How does a binder grip a strand whose side chains run from greasy to charged, and which ends in a polar loop? It must shelter the hydrocarbon while leaving charges and backbone groups with partners or water. That was the problem posed by this site on LptC, a periplasmic protein of the LPS export ABC transporter from a Moraxellaceae bacterium.

The target sequence: MDSRNILSVAGVLLVLGGVGYYWGLGHPQPLRTATEETRRPDYEAGNILFMESGKDGKLSRRLEAPSLRHFSSPDDQAEIDNPVMRLYADGREAWKLQAARGLSLQGSKEIRLEGGVIAERRDPEAVPLRFTTPSLTSWPDEERLQSTSGIHLVSPQGEISGQTLQASLRTSTVEINQNVTGTYAPARH

The starting nanobody: QVQLVESGGGLVQAGGSLKVSCAASGRTFSTYFIAWFRQAPGKEREFVSGIDTDGSTYYADSVKGRFTISRDNTKNTVSLQMDSLKPEDTAVYYCAAGLRLRTGSHLAVIILYWGQGTQVTVSS

This is the structural model for those sequences.
């Protein structure tokens, strides 16, 4: 259960990393002078839509955001506002992930989601599940995710909280540590 | 920057045909994946068809066999020929330009530029 939730969040981070990677490596922009004035983006786009289909031709991922800004200086950074990611299984929405802000740093070596990260299971045939954390960091080259700012997982059966989460996509492992608490509310007959 | 302008929308009877076109200005049109999306009232914008820089074409299942996308890089235009139209095809059709990610999936795209849209109405 926990590893599938983390892998869903990783989908959004991979999209953000792909955008930063593209502009950093394969799509040069006109050089902007990093002069005496405030830092300005060398690229802006509105109404961003990312879509991906699976091998069966059905929609598998969709990411929307009102804006994206890219900065070539100092270290190839990208910002995406209010990203909303939807993950699909068999053409049906399975997960929704959102944050107030996404950042790609150092040419996408580090991806951050900030301002409140929420992941929700949206499959109507599955038990509802809501995962939240104030921030989440990914290192795509290491296939690793981390939060140190508090983790909260809520379902109809109870809640689990912890201070840190670490996940490895390479080994499919998830750890929630430090001050881990859980409650359980048994269903009535 | 790429500016996209759609044309060719209108009213047509079910079973009829319509061609919508997208013209671009600004940056080289030939360097982008170009797509058509559509949005019916109260629904999300959905993918209809796309054409990559190498001429490869992509279609949503709902339009395969009825719609044909084509690209003319010398005129900076992309056209969508829509045949055997159904009332369900009624929507605002948007031209879009973006980047295709080649990551082993069938289709993964990031749309960066949108046109203003053209209305297509199919009456029964």
């Amino acid at each position: 259960m926990d590893s599938r939730n983390i892998l869903s969040v990783a989908g959004v981070l991979l999209v953000l990393g792909g955008v930063g990677y593209y502009w950093g490596l394969g799509h040069p922009q006109p050089l902007r002078t990093a002069t005496e004035e405030t830092r300005r983006p060398d690229y802006e786009a509105g109404n961003i839509l990312f879509m991906e289909s699976g091998k069966d031709g059905k929609l598998s991922r969709r990411l929307e955001a009102p804006s994206l800004r890219h900065f070539s200086s100092p270290d190839d950074q990208a910002e995406i506002d209010n990203p909303v990611m939807r993950l699909y299984a068999d053409g049906r929405e399975a997960w929704k992930l959102q944050a107030a802000r996404g950042l790609s740093l150092q040419g996408s070596k580090e991806i951050r989601l900030e301002g409140g990260v929420i992941a929700e299971r949206r499959d109507p045939e599955a038990v509802p599940l809501r995962f939240t954390t104030p921030s989440l960091t990914s290192w795509p080259d290491e296939e690793r995710l981390q939060s140190t700012s508090g983790i909260h997982l809520v379902s109809p059966q109870g809640e689990i909280s912890g201070q840190t989460l670490q996940a490895s996509l390479r080994t499919s492992t998830v750890e929630i540590n430090q001050n881990v608490t859980g409650t359980y509310a048994p269903a009535r007959h | 920057q790429v500016q996209l302008v759609e044309s060719g929308g209108g009213l047509v009877q079910a079973g009829g045909s319509l061609k919508v076109s997208c013209a671009a200005s600004g940056r080289t049109f030939s360097t982008y994946f170009i797509a058509w999306f559509r949005q019916a009232p109260g629904k999300e914008r959905e993918f209809v068809s796309g054409i990559d820089t190498d001429g490869s074409t992509y279609y949503a299942d709902s339009v395969k066999g009825r719609f044909t996308i084509s690209r003319d890089n010398t005129k900076n235009t992309v056209s969508l020929q829509m045949d055997s139209l159904k009332p369900e095809d009624t929507a605002v059709y948007y031209c879009a330009a973006g980047l295709r990610l080649r990551t082993g999936s069938h289709l993964a795209v990031i749309i960066l530029y949108w046109g203003q849209g053209t209305q297509v109405t199919v009456s029964s």

Every binding verdict here came from scoring the interface of a predicted structure, so neither structures nor outcomes were measured. Numbering runs sequentially along each chain, not by an antibody scheme.

At the outset, the nanobody's CDR3 loop lay along the target strand from L49 to S53, joined to it by backbone hydrogen bonds. Each mutant was built from, and compared with, the best design so far, the incumbent. All mutations were in the binder.

## Mutant 1

We began with Y32F/L107S/Y113R. Y32, in CDR1, had no steady contact. In CDR3, L107 hydrogen-bonded to target S53 and Y113 grazed target Y43.

The predicted loss was large, and the starting design stayed. No reliable pose emerged. Serine may have supported the strand pairing less well than leucine, but the three mutations could not be separated.

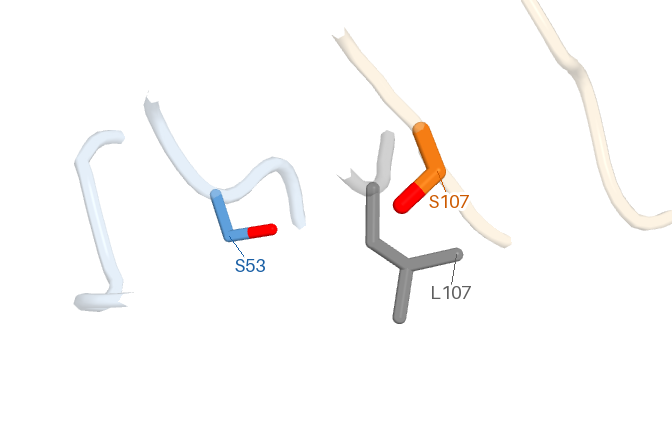
L107S near target S53, with the old side chain gray, the new one orange and target residues blue. Only one of the repeated predictions is pictured each time, with dashes for its possible hydrogen bonds; the description keeps to bonds found in a majority of the models.

## Mutant 2

In R27H/V109F/I111L, the CDR1 arginine had no lasting contact, while V109 and I111 packed against and backbone-paired with target M51 and L49, respectively.

This was predicted to weaken binding greatly and was discarded. The complex could not be modelled with confidence. Both strand residues lost their beta branching, which generally favors an extended backbone, and phenylalanine may also have been too bulky.

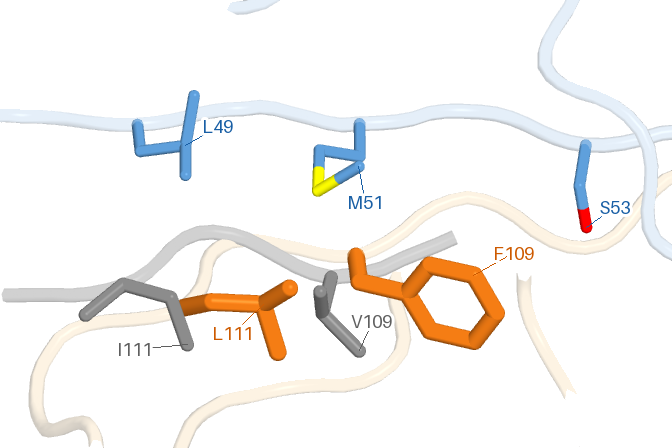
V109F/I111L with target L49, M51 and S53.

## Mutant 3

Next came S105G/H106G/I111V, all in CDR3. S105 hydrogen-bonded to target E52, H106 rested on target K55, and I111 paired with target L49.

A predicted gain made this the incumbent. The glycines touched little, and V111 kept the backbone bond and packing. The pose shifted: framework F47 now backbone-paired with target G57, and framework E44 gave up a salt bridge to target R62 while gaining packing on target Y88. A more flexible loop and a smaller strand residue may have allowed this reseating.

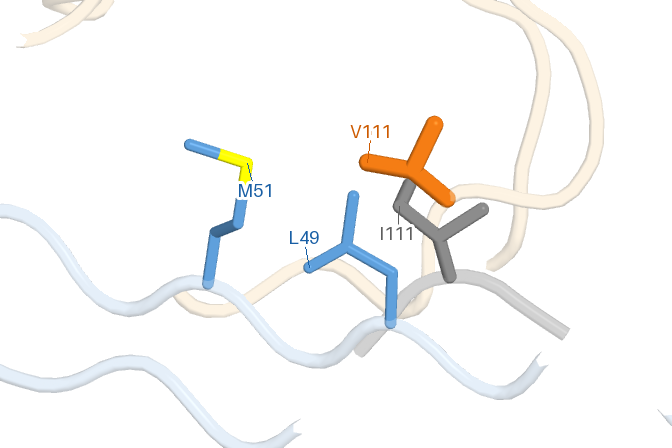
I111V with target L49 and M51.

## Mutant 4

R100E/L101F/I110F changed three more CDR3 residues. R100 had no steady partner, L101 packed on target Y22, G26 and F50, and I110 on target W23.

The set was predicted to be strongly deleterious and was dropped. With no trustworthy pose, the cause remained open, though two new rings could have crowded the target's aromatics.

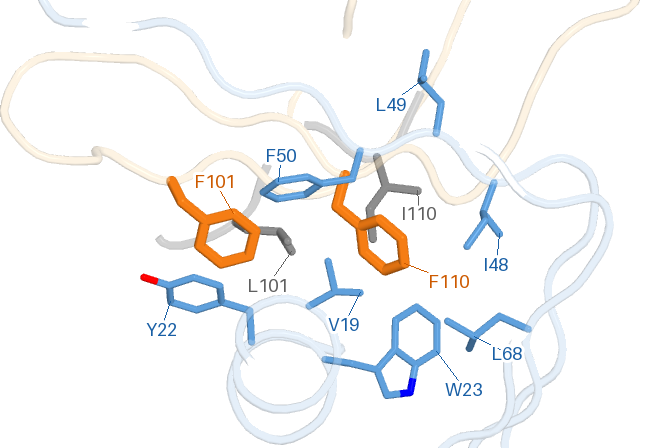
L101F/I110F among target residues including Y22, W23 and F50.

## Mutant 5

Before L99M/A108Y/V111F, L99 touched target P28, A108 sat against target F50 and E52, and V111 lay on target L49.

The incumbent survived, as the mutant showed a large predicted loss. Its placement was uncertain, and I suspect that aromatics at 108 and 111 were too big for closely paired strands.

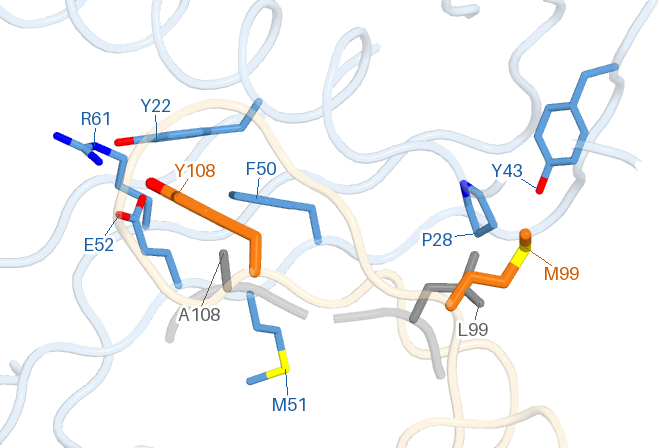
L99M/A108Y laid onto the earlier design's pose, near target P28, F50 and E52.

## Mutant 6

G104D/I110L altered a CDR3 glycine with no regular contact and the isoleucine lying on target W23.

Binding was predicted to weaken sharply, so neither was kept. No dependable pose was found. Either lost glycine flexibility or the different branching of leucine might have been responsible.

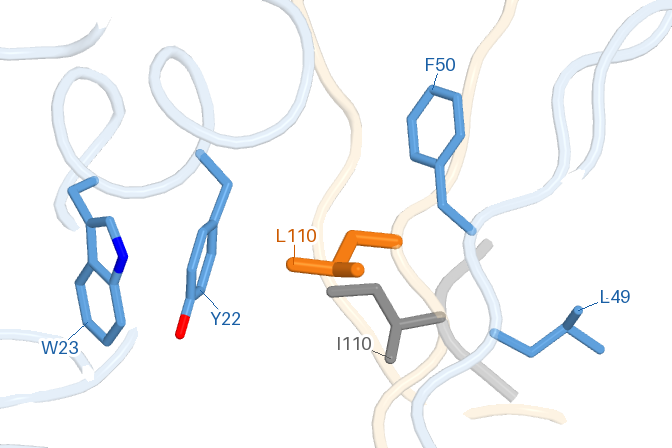
I110L with target Y22, W23, L49 and F50.

## Mutant 7

With G105S/L107F, serine returned to a position that had lost its contacts, and phenylalanine replaced a leucine backbone-paired with target S53.

The pair was predicted to strengthen binding and became the incumbent. F107 retained the backbone bond and packed on target G54 and K55, while S105 also reached K55. A flat ring plausibly suited the exposed glycine backbone and the lysine's hydrocarbon stem, although serine may share the credit.

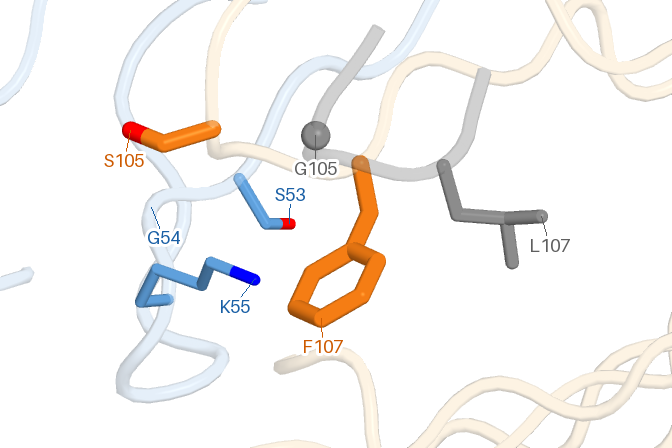
G105S/L107F with target S53, G54 and K55.

## Mutant 8

L99M/V111K replaced a leucine now resting on target Y22 and the valine paired with target L49.

A large predicted loss ruled it out. The model settled on no convincing pose, perhaps because lysine brought a charge against the target's greasy L49 and M51.

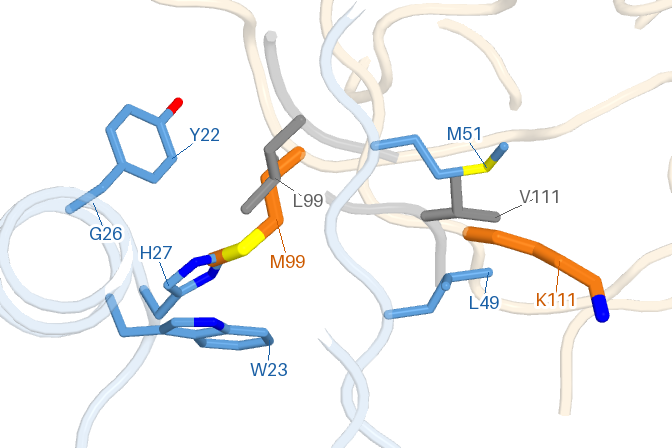
L99M/V111K laid onto the earlier design's pose, near target Y22, L49 and M51.

## Mutant 9

S105G/F107M/L112P changed both CDR3 residues that packed on target K55, along with L112, which by now had no steady contact.

This was predicted to be highly deleterious, and the incumbent stood. The binder could not be placed reliably. The ring was gone, and proline may have distorted the backbone beside the pairing residue V111.

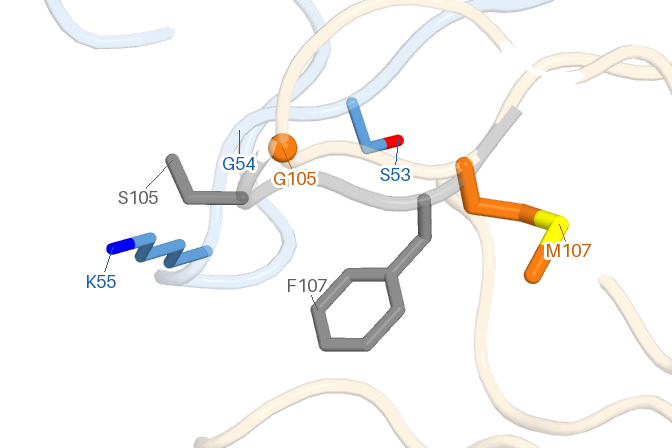
S105G/F107M with target S53, G54 and K55.

## Mutant 10

In L99I/S105R/F107S, the outgoing residues touched target Y22, target K55, and the target's S53 to K55 stretch, respectively.

The mutant was set aside after a large predicted loss. I99 moved to target G26 and H27. R105 formed a salt bridge with target E52 but also approached the like charge of target R61. S107 kept only the backbone bond, and the shifted pose lost the contacts with target G57 and Y88. The salt bridge apparently could not compensate.

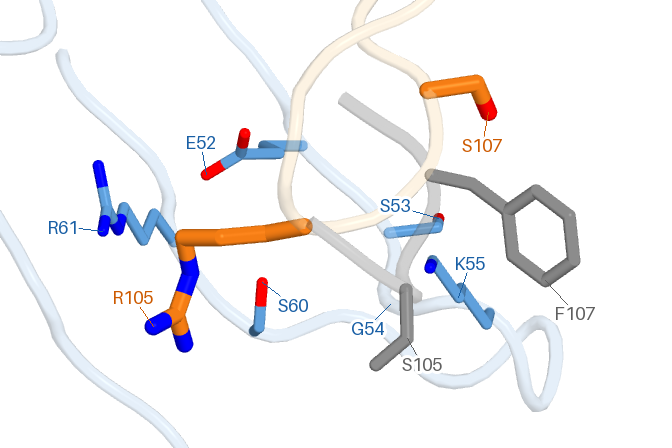
S105R/F107S with target residues including E52, K55 and R61.

## Mutant 11

S105Q/F107E/I110V again changed the two residues on target K55, plus I110, which packed on target Y22 and W23.

Binding was predicted to be much weaker, leaving the incumbent in place. Q105 backbone-bonded to target K55 and V110 met target L25 and F50, but E107 made no salt bridge with that lysine. The pose slid off target G57 and Y88. The target loop seemed to prefer a ring to an opposite charge.

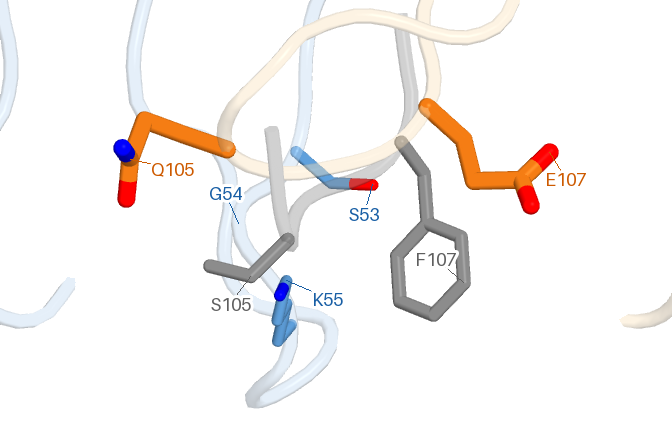
S105Q/F107E with target S53, G54 and K55.

## Mutant 12

Then came T53S/L101R/T103S. Binder T53, in CDR2, had no steady contact. L101 packed on target Y22 and F50, and T103 only brushed target E52.

The combination was predicted to be beneficial and took over as incumbent. S103 hydrogen-bonded to target E52, R101 kept both aromatic contacts, and V111 gained target M51, while the CDR2 serine stayed uninvolved. The smaller hydroxyl residue may have reached the carboxylate more easily, and arginine can lie well against rings, but neither was tested alone.

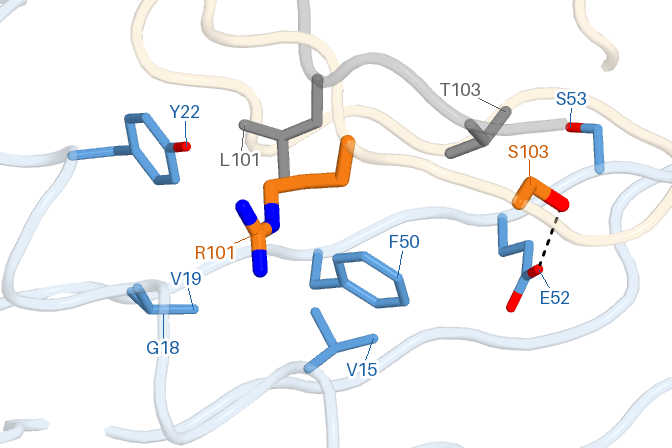
L101R/T103S with target residues including Y22, F50 and E52.

## Mutant 13

T31V/I110V/V111I involved a noncontacting CDR1 threonine, an isoleucine skimming target L49 and F50, and the valine packed on target L49 and M51.

These conservative changes gave a large predicted loss and were rejected. V31 remained uninvolved and V110 packed on target Y22 and F50, but I111 missed target M51, and the pose shifted away from target G57 and Y88. Together with mutant 3, this suggested that valine at 111 helped seat the framework.

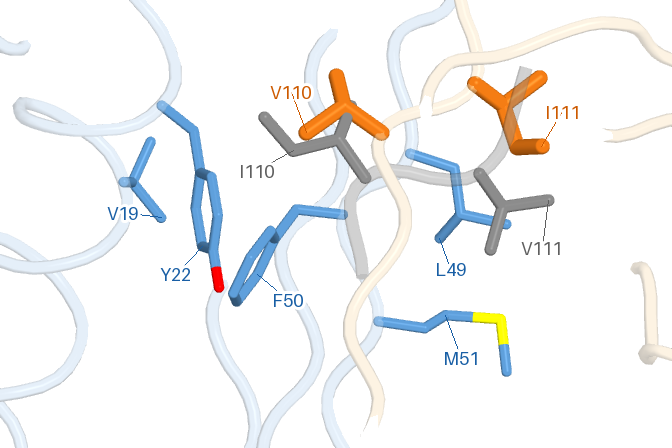
I110V/V111I with target residues including Y22, L49, F50 and M51.

## Mutant 14

R101L/I110A/V111N replaced the arginine on target Y22 and F50, the lightly touching I110, and the valine on target L49 and M51.

The predicted effect was deleterious, though less severely so, and the incumbent held. L101 retained only target F50, and A110 still made glancing contact. N111 kept its backbone bond without the packing, probably because an amide is a poor match for leucine and methionine.

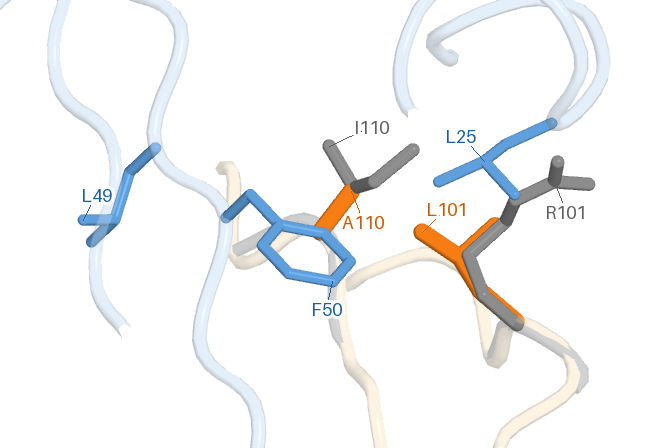
R101L/I110A with target L25, L49 and F50, the old binder laid onto the new pose.

## Mutant 15

In Y32K/G104D/V109A, the first two positions lacked steady contacts, and V109 now held target M51 only through its backbone.

The mutant was predicted to be neutral and was not adopted. A109 preserved that bond, while K32 and D104 found no partners. S105 gained a backbone bond to target K55 as R101 lost target Y22. The tolerance of G104D here made I110L the likelier culprit in mutant 6, although the background differed.

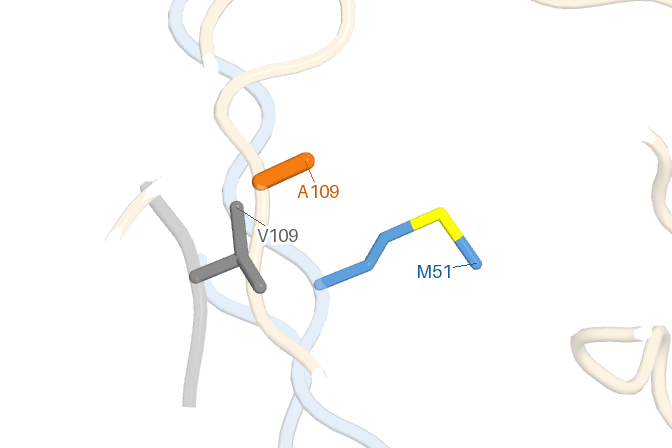
V109A with target M51.

## Mutant 16

A108M/I110R enlarged the alanine tucked against target F50 and E52 and put a charge where I110 skimmed target L49 and F50.

Predicted binding weakened drastically, and the incumbent remained. No credible pose was available to explain it, but crowding at 108 or a charge beside hydrophobic residues could each have contributed.

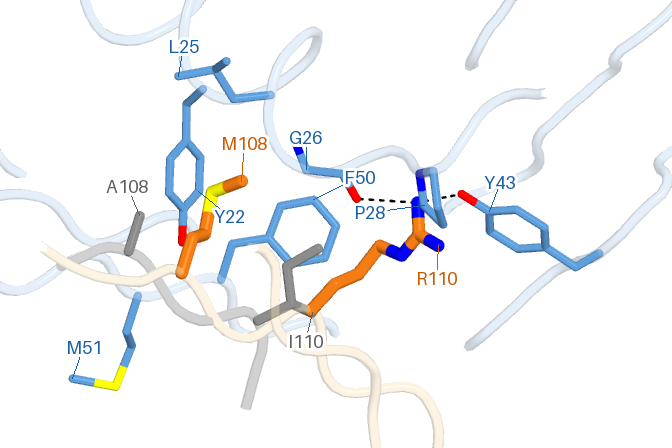
A108M/I110R with target residues including Y22, F50 and M51.

## Mutant 17

L99V/F107T/A108L changed L99, now without steady contact, the ring on target G54 and K55, and the alanine on target F50 and E52.

This was not kept, given its large predicted loss. V99 found no partner, T107 held only the backbone bond to target S53, and L108 still touched target F50 and E52. The pose shifted, losing packing on target G57, Y22 and M51. Leucine may have wedged the strands while threonine left the target loop uncovered.

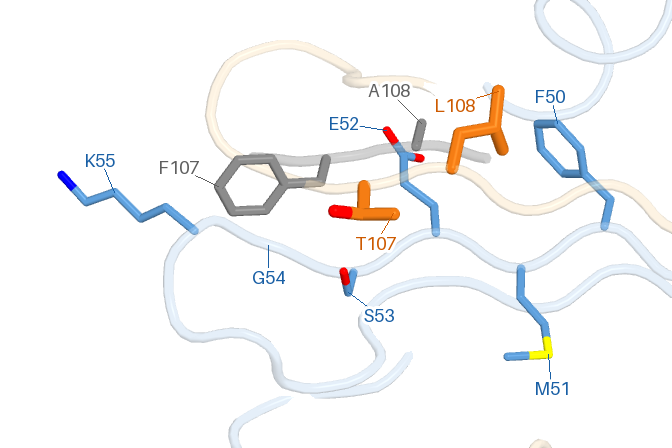
F107T/A108L with the target stretch from F50 to K55.

## What the target wants

Mutant 12 was the best design overall, carrying T53S/L101R/T103S/H106G/L107F/I111V relative to the start. It was predicted to bind far better than the starting nanobody, with a moderately confident interface.

Its sequence: QVQLVESGGGLVQAGGSLKVSCAASGRTFSTYFIAWFRQAPGKEREFVSGIDSDGSTYYADSVKGRFTISRDNTKNTVSLQMDSLKPEDTAVYYCAAGLRRRSGSGFAVIVLYWGQGTQVTVSS

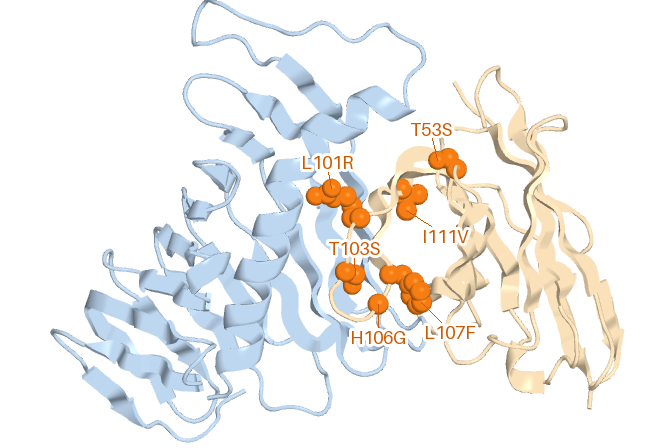
The whole final complex, with the target pale blue, the binder pale orange and side chains that differ from the start as orange spheres.

The predictions favor a CDR3 strand whose residues 107, 109 and 111 pair through their backbones with target S53, M51 and L49. Along it, they favor phenylalanine at 107 to cover target G54 and K55, alanine at 108, valine or alanine at 109, isoleucine at 110 and valine at 111. Nearby, they favor arginine at 101 against target Y22 and F50, and serines at 103 and 105 facing target E52 and K55. The framework contributes too, with binder F37 and W114 on target M51, F47 on target G57, E44 on target Y88 and D61 on target K55.

The predictions argue against added bulk at 108, 109 or 111, polar or charged side chains at 107 or 111, and changes that pull the framework off target G57. Because mutations always came in groups, each of these preferences remains an inference from combinations.